Q: How does a binder cover exposed hydrophobic side chains when charged and polar groups lie all around them? That is the problem at this site on a putative pre-16S rRNA nuclease from Alphaproteobacteria.

The target sequence is: MPIFKPDEFLLNILPKKRVLGIDPGTKTLGIAVSNSDLTVASPIFTIQRKKLKSDLNQLLEVLKKYDITGIIIGWPLNMDGSIGPRCDSVRDFVKSLLEVIDIPILLQDERMSTMAIEKPMIKADLTRKKRNFRTDQLAACWILQTALDGLPKRM

The starting design, an 86-residue minibinder, is: QEEEFSEELVEDLLKLIRAIAELAKELASATSSSKNAEHFKAMAEFYSSFSPEDFKGFSAEELIRLFFFLLKQYRYLSYELKKLQQ

Predicted structure:
Amino acid sequence: MPIFKPDEFLLNILPKKRVLGIDPGTKTLGIAVSNSDLTVASPIFTIQRKKLKSDLNQLLEVLKKYDITGIIIGWPLNMDGSIGPRCDSVRDFVKSLLEVIDIPILLQDERMSTMAIEKPMIKADLTRKKRNFRTDQLAACWILQTALDGLPKRM
Amino acid sequence: QEEEFSEELVEDLLKLIRAIAELAKELASATSSSKNAEHFKAMAEFYSSFSPEDFKGFSAEELIRLFFFLLKQYRYLSYELKKLQQ
């Protein structure tokens, strides 16, 4: 219902407000934010995941702080375009999010934007996790920027 | 030899990251919108926080791909700055 294709997403967000990008992982949520013109993404921080309720509360504070009108979330399709366990996880996360806030959602195909960046974070996760939170934010920024570039031109 | 190549890639990546941070500082000063100024200031602070340790464990291929992504980020910010200077 509030999950839109790019043209519909743009029609359902408010002008001069920002859009949030989320790279949802098992251990972290990478967070990025757009400028009010929807042209440039910037990374802002990483939520260290604990319990879902706590994760969502932190996210709601971010939505308020940055005056967010819509959320773009990475959609981690398998390379052949099929839905896998990572997409199931994202779907469950989105369902839980929409239970606490009614906000437009765009699911951004991650296949092109996340392949190279994601590999080292997965491999290094168990031994270097504290040093990788910045690269989680870069991944979120990449996802958000790709989606911004894909939005219909100026309205 | 490969370790030295990766260290060179990390150095180049950090130079680019610092250039992005500087560009974000310029944008923060140039924009008349306090909301956009806060946005670019936060971006500058984030990119200024990187060190070589943040890229430990990255392969050369991964560092190169990250470099090109950040180059795109630099170009987006450069374009935004040009818009404000007109």

A: Its second and third helices and the loop between them meet the site, which includes the target's nonpolar V40, P43, L138 and W142 and its charged D37, R134 and D149. All structures and binding effects described here are computed predictions, not measurements. Each variant is compared with the parent sequence, meaning the best design up to that point.

Q: What does N36Y/Q73L do to the binder?

A: It underperforms in silico. In the parent sequence, N36 on helix 2 hydrogen-bonds to target S36, and Q73 on helix 3 to the backbone of target A41. Leucine's side chain cannot make such a bond, but the variant has no reliable modelled pose, so the cause stays uncertain.

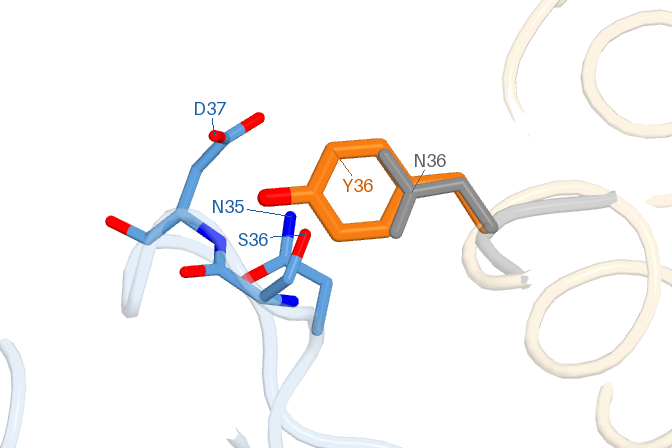
N36Y, with the variant overlaid on the earlier pose, showing the old side chain in gray, the new one in orange and target N35, S36 and D37 in blue. Only one of the repeated predictions is pictured each time, with dashes for its possible hydrogen bonds; the text goes by what most predictions agree on, which may be fewer bonds.

Q: And F69E/Y76F, both on helix 3?

A: That gives a large predicted loss. Binder F69 rests against target C141 and W142, while Y76 lies against target Q145 and hydrogen-bonds to D149. The variant cannot be placed with confidence. A carboxylate on a nonpolar patch could be costly, as could the missing hydroxyl.

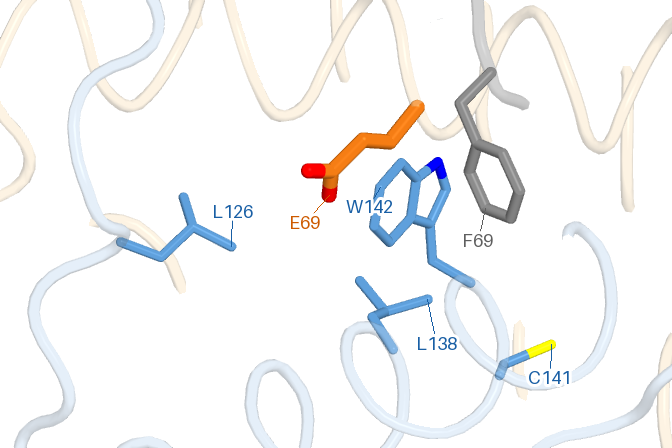
F69E beside target L126, L138, C141 and W142.

Q: How does L66I fare on the same helix?

A: Predicted affinity is about the same, and the parent sequence stays. Leucine sits against target L138, whereas isoleucine only grazes W142. Binder Y47 also leaves target L138, but binder R65 meets W142, perhaps compensating.

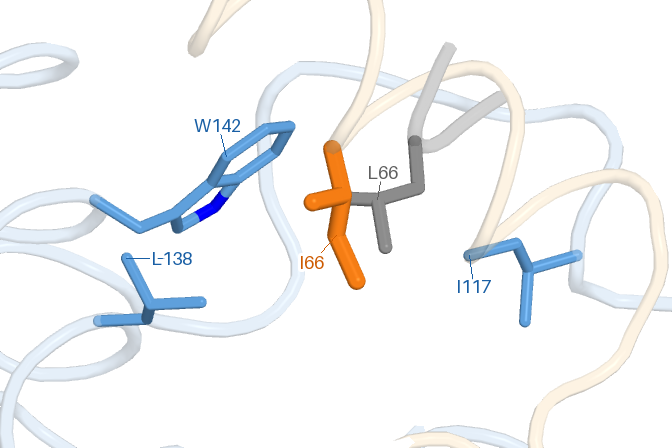
L66I near target I117, L138 and W142.

Q: What about Y76R?

A: It outperforms by a wide margin in silico and becomes the parent sequence. Arginine keeps the contact with target Q145, adds V40, and replaces the hydrogen bond to D149 with a salt bridge. The pose shifts: binder Q73 meets target Q145 and binder K83 pairs with target D37, while binder M43 leaves target S42. Charge pairing probably contributes, along with the new seating.

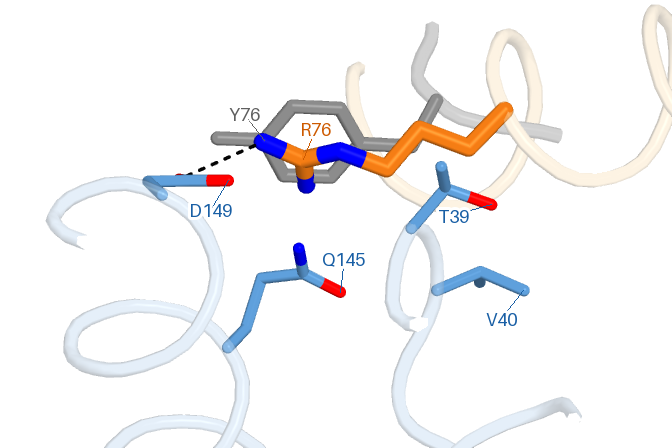
Y76R with target T39, V40, Q145 and D149.

Q: What happens with R65K on helix 3?

A: The prediction is essentially unchanged, and the substitution is not kept. Arginine only brushes target W142, and lysine is just as lightly engaged with T114, M115, I117 and W142, so little seems to rest on either.

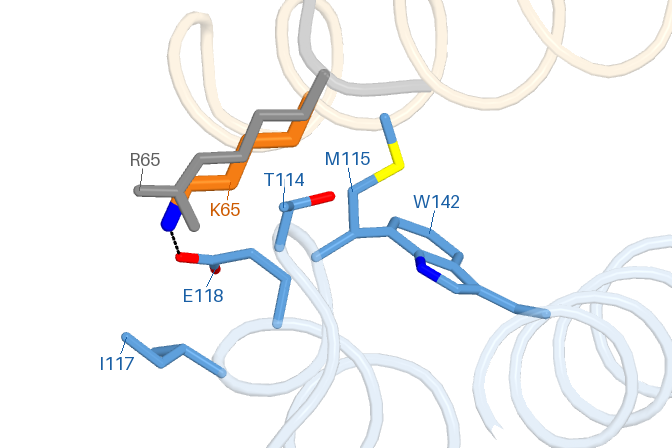
R65K near target T114, M115, I117, E118 and W142.

Q: And R76D/E80Q?

A: Predicted affinity is far lower. Aspartate loses the salt bridge to target D149 and only skims T39, V40 and Q145. A turn along the helix, glutamine removes E80's like-charge approach to target D37 but gives up its hydrogen bond to T39. Binder K83 loses its salt bridge too. The charge reversal is the likelier cause, though this pair does not isolate it.

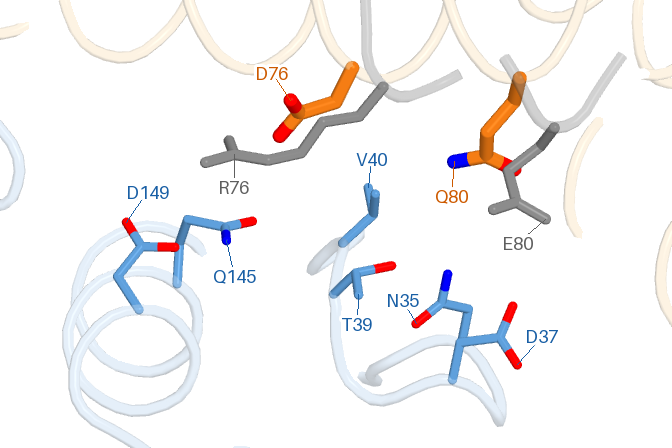
R76D/E80Q with target N35, D37, T39, V40, Q145 and D149.

Q: What does E80I do alone?

A: It comes out level in silico and is not carried forward. Isoleucine settles against target V40 and removes the acid near D37, but the hydrogen bond to target T39 and binder K83's salt bridge both go. These effects may cancel.

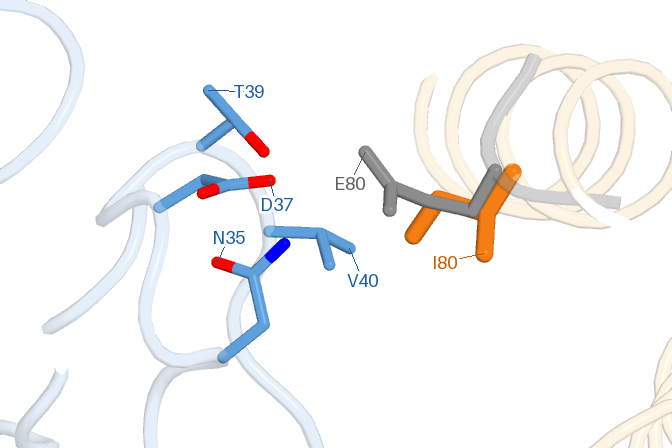
E80I beside target N35, D37, T39 and V40.

Q: And R76I?

A: The predicted loss is large. Isoleucine retains contact with target Q145 but loses V40 and the salt bridge to D149. The pose shifts, and binder L66 comes off target W142. This single substitution supports the inference that the position benefits from a long, positively charged side chain.

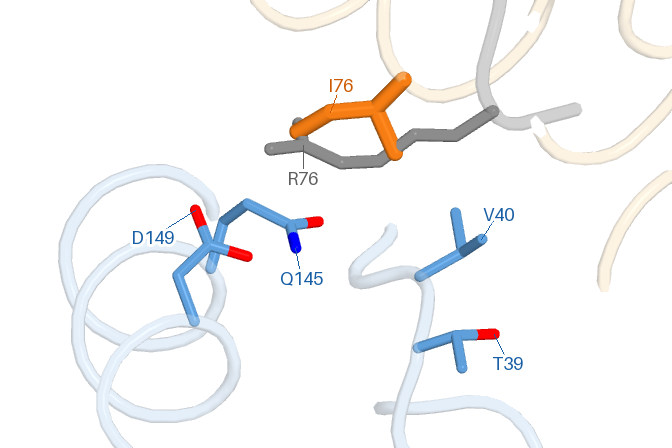
R76I with target T39, V40, Q145 and D149.

Q: How does R65G/Q73N compare?

A: It roughly ties in silico, so the parent sequence stands. Binder position 65 has only glancing contacts before and after. Asparagine at 73 no longer lies against target Q145 but preserves the hydrogen bond to the A41 backbone, suggesting that a shorter amide can serve. Binder K72 also gains a hydrogen bond to target T114.

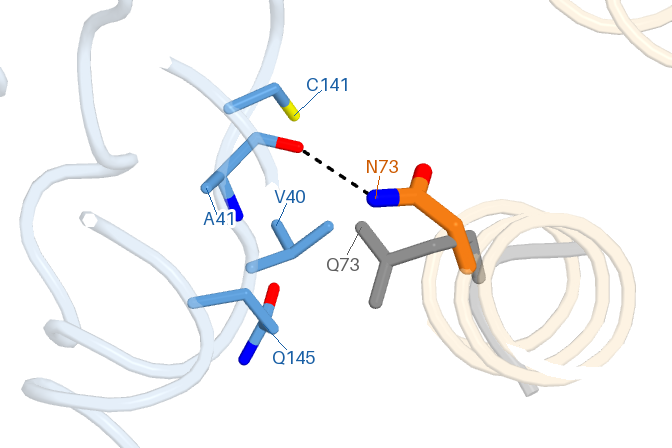
Q73N near target V40, A41, C141 and Q145.

Q: What about F69N/Q73L?

A: It underperforms badly in silico. The binder's phenyl ring spans target C141, W142 and Q145; asparagine keeps only W142 of these and hydrogen-bonds to T114. Leucine at 73 exchanges the bond to target A41 for contact with W142, and the pose moves. Either lost aromatic packing or the lost backbone bond could be responsible.

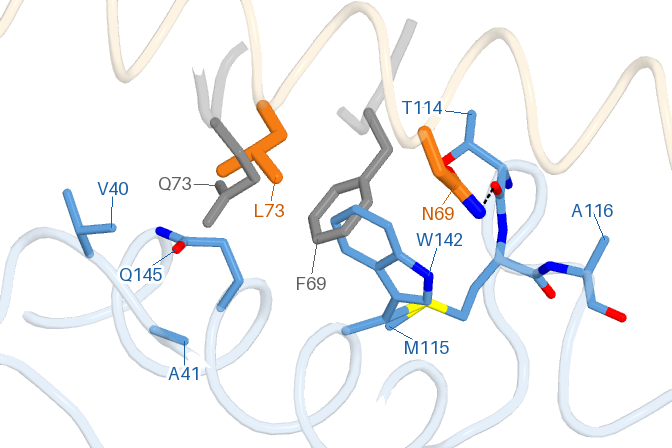
F69N/Q73L among target V40, A41, T114, W142 and Q145.

Q: What does F46V do on helix 2?

A: It brings a predicted gain and joins Y76R in the parent sequence. Phenylalanine contacts target P43, R134, Q137 and L138. Valine keeps P43 and Q137 and picks up I44, while binder H39 gains contacts with target R18 and V33. The smaller side chain may let the helix fit better against the target's strands.

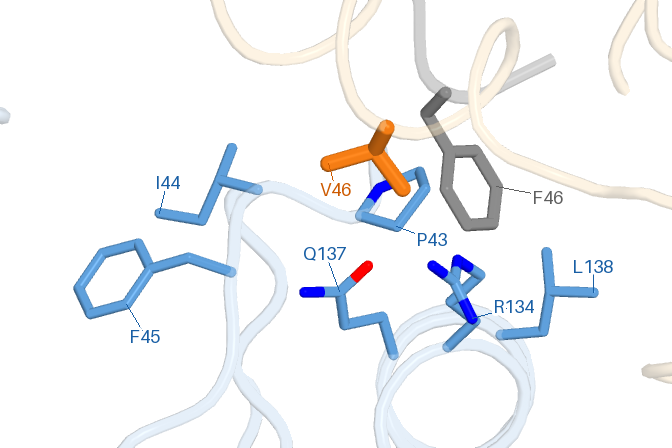
F46V with target P43, I44, F45, R134, Q137 and L138.

Q: And D54N, in the binder's loop?

A: Predicted affinity hardly moves, and aspartate stays. Asparagine still lies against target R134 but trades the salt bridge for a hydrogen bond to N132, and binder S49 loses its backbone bond to R134. This charge pair appears replaceable, as salt bridges competing with water often are.

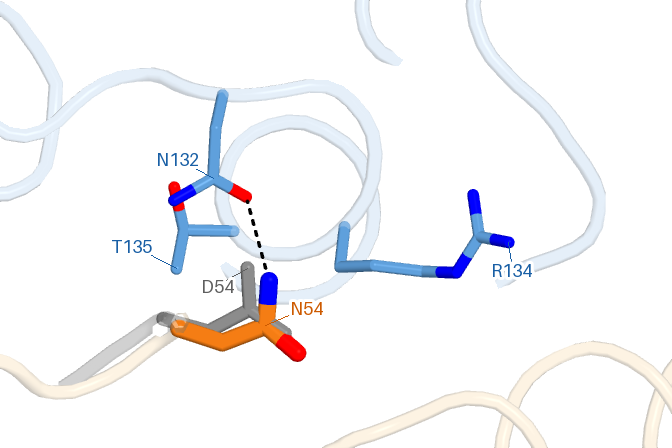
D54N beside target N132, R134 and T135.

Q: What about G57Y in that loop?

A: It is neutral in silico and is not retained. Glycine scarcely reaches target K130, whereas tyrosine lies along K129 and K130, with a backbone hydrogen bond to K129. Binder R65 loses contact with target I117. Added contact with flexible lysines may be worth little.

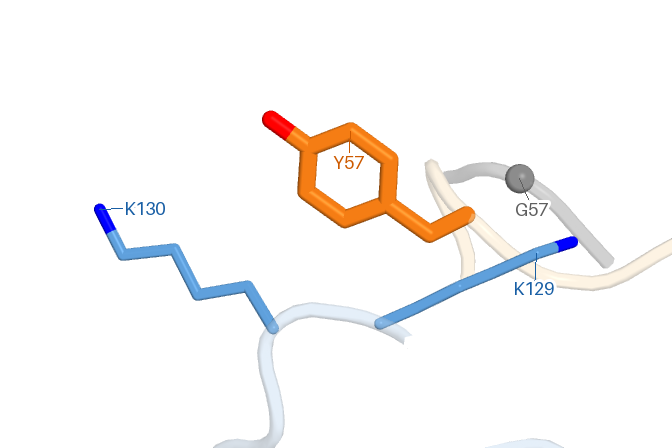
G57Y near target K129 and K130.

Q: How does S49R/F58Q fare?

A: There is no clear predicted change, so neither substitution is kept. Binder S49, on helix 2, hydrogen-bonds to target R134, while arginine finds no lasting partner. In the loop, glutamine replaces F58's packing against target M121 and T135 with a hydrogen bond to T135. The pose shifts, and new bonds from binder N36 to target N35 and D37 may offset the losses.

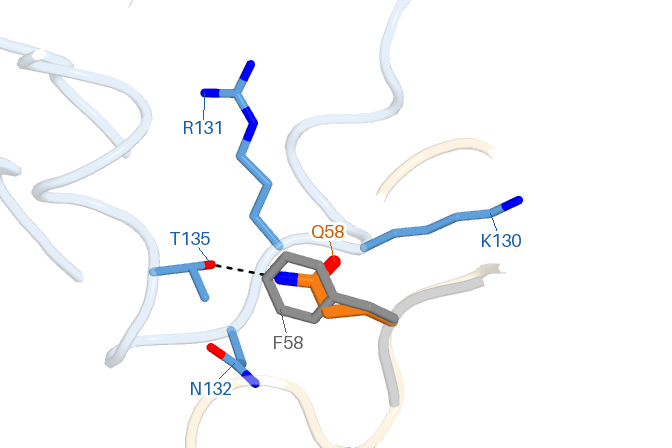
F58Q, with the old binder overlaid on the new pose, near target K130, R131, N132 and T135.

Q: And A42R/L77H?

A: Predicted affinity is higher, and both substitutions enter the parent sequence. On helix 2, alanine hardly reaches target I44 and Y66, while arginine lies along I44 and hydrogen-bonds to its backbone. On helix 3, histidine contacts target V40, as leucine does. The gain comes despite lost hydrogen bonds from binder H39 and S49. The new backbone bond is a plausible reason, but neither substitution appears alone.

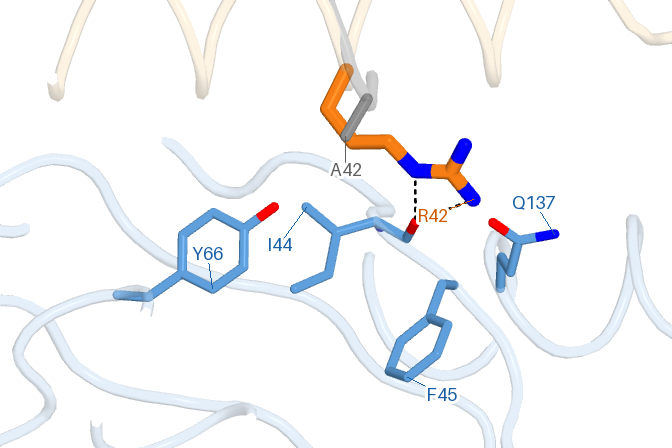
A42R with target I44, F45, Y66 and Q137.

Q: What does H39R/F69E do?

A: It shows a large predicted loss and is dropped. On helix 2, H39 rests against target R18; arginine gains contacts with V33, N35 and S42 but brings positive charge close to R18. Glutamate at 69 keeps target W142 while losing C141 and Q145, and binder F55 and L66 both leave target L138. Repulsion and disrupted nonpolar packing could each contribute.

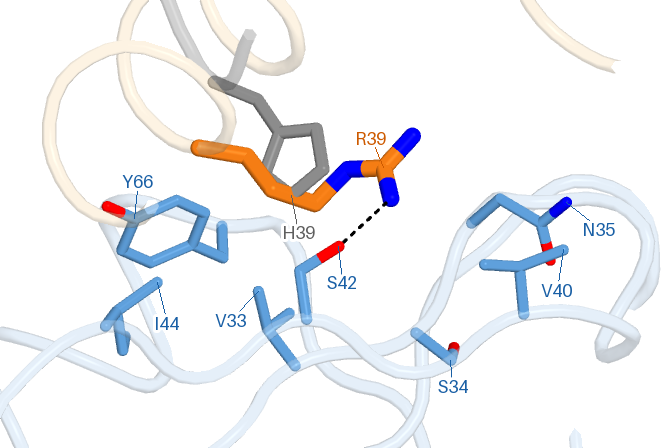
H39R among target V33, S34, N35, V40, S42, I44 and Y66.

Q: Which design is best overall?

A: The one carrying A42R/F46V/Y76R/L77H. It far outperforms the starting design in silico, and its interface is modelled with confidence.

Its sequence is: QEEEFSEELVEDLLKLIRAIAELAKELASATSSSKNAEHFKRMAEVYSSFSPEDFKGFSAEELIRLFFFLLKQYRRHSYELKKLQQ

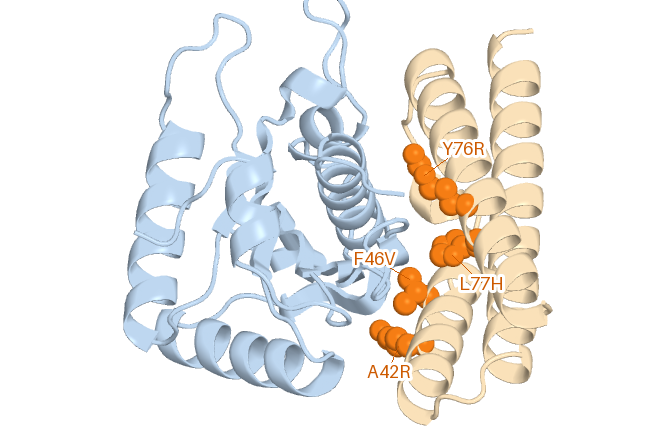
The whole final complex, with the target in pale blue, the binder in pale orange and the side chains that differ from the start as orange spheres.

Q: So what does this target want from a binder?

A: The predictions most clearly favor arginine at binder position 76, reaching target D149 while lying against V40 and Q145. They also appear to favor phenylalanine at 69, over target C141 and W142, and an amide at 73 for the backbone of target A41, although that evidence comes only from paired substitutions. On helix 2 they favor valine over phenylalanine at 46, beside target P43 and I44. Arginine at 42, reaching the backbone of target I44, is favored together with histidine at 77.

Binder F50, F55 and L66 cover target L138 in the final model, while positions 54, 57, 65 and 80 accept the alternatives tried with little predicted effect. The predictions argue against a short aliphatic or acidic residue at 76 and, less directly, against a polar or charged residue at 69, leucine at 73, and arginine at 39 next to target R18.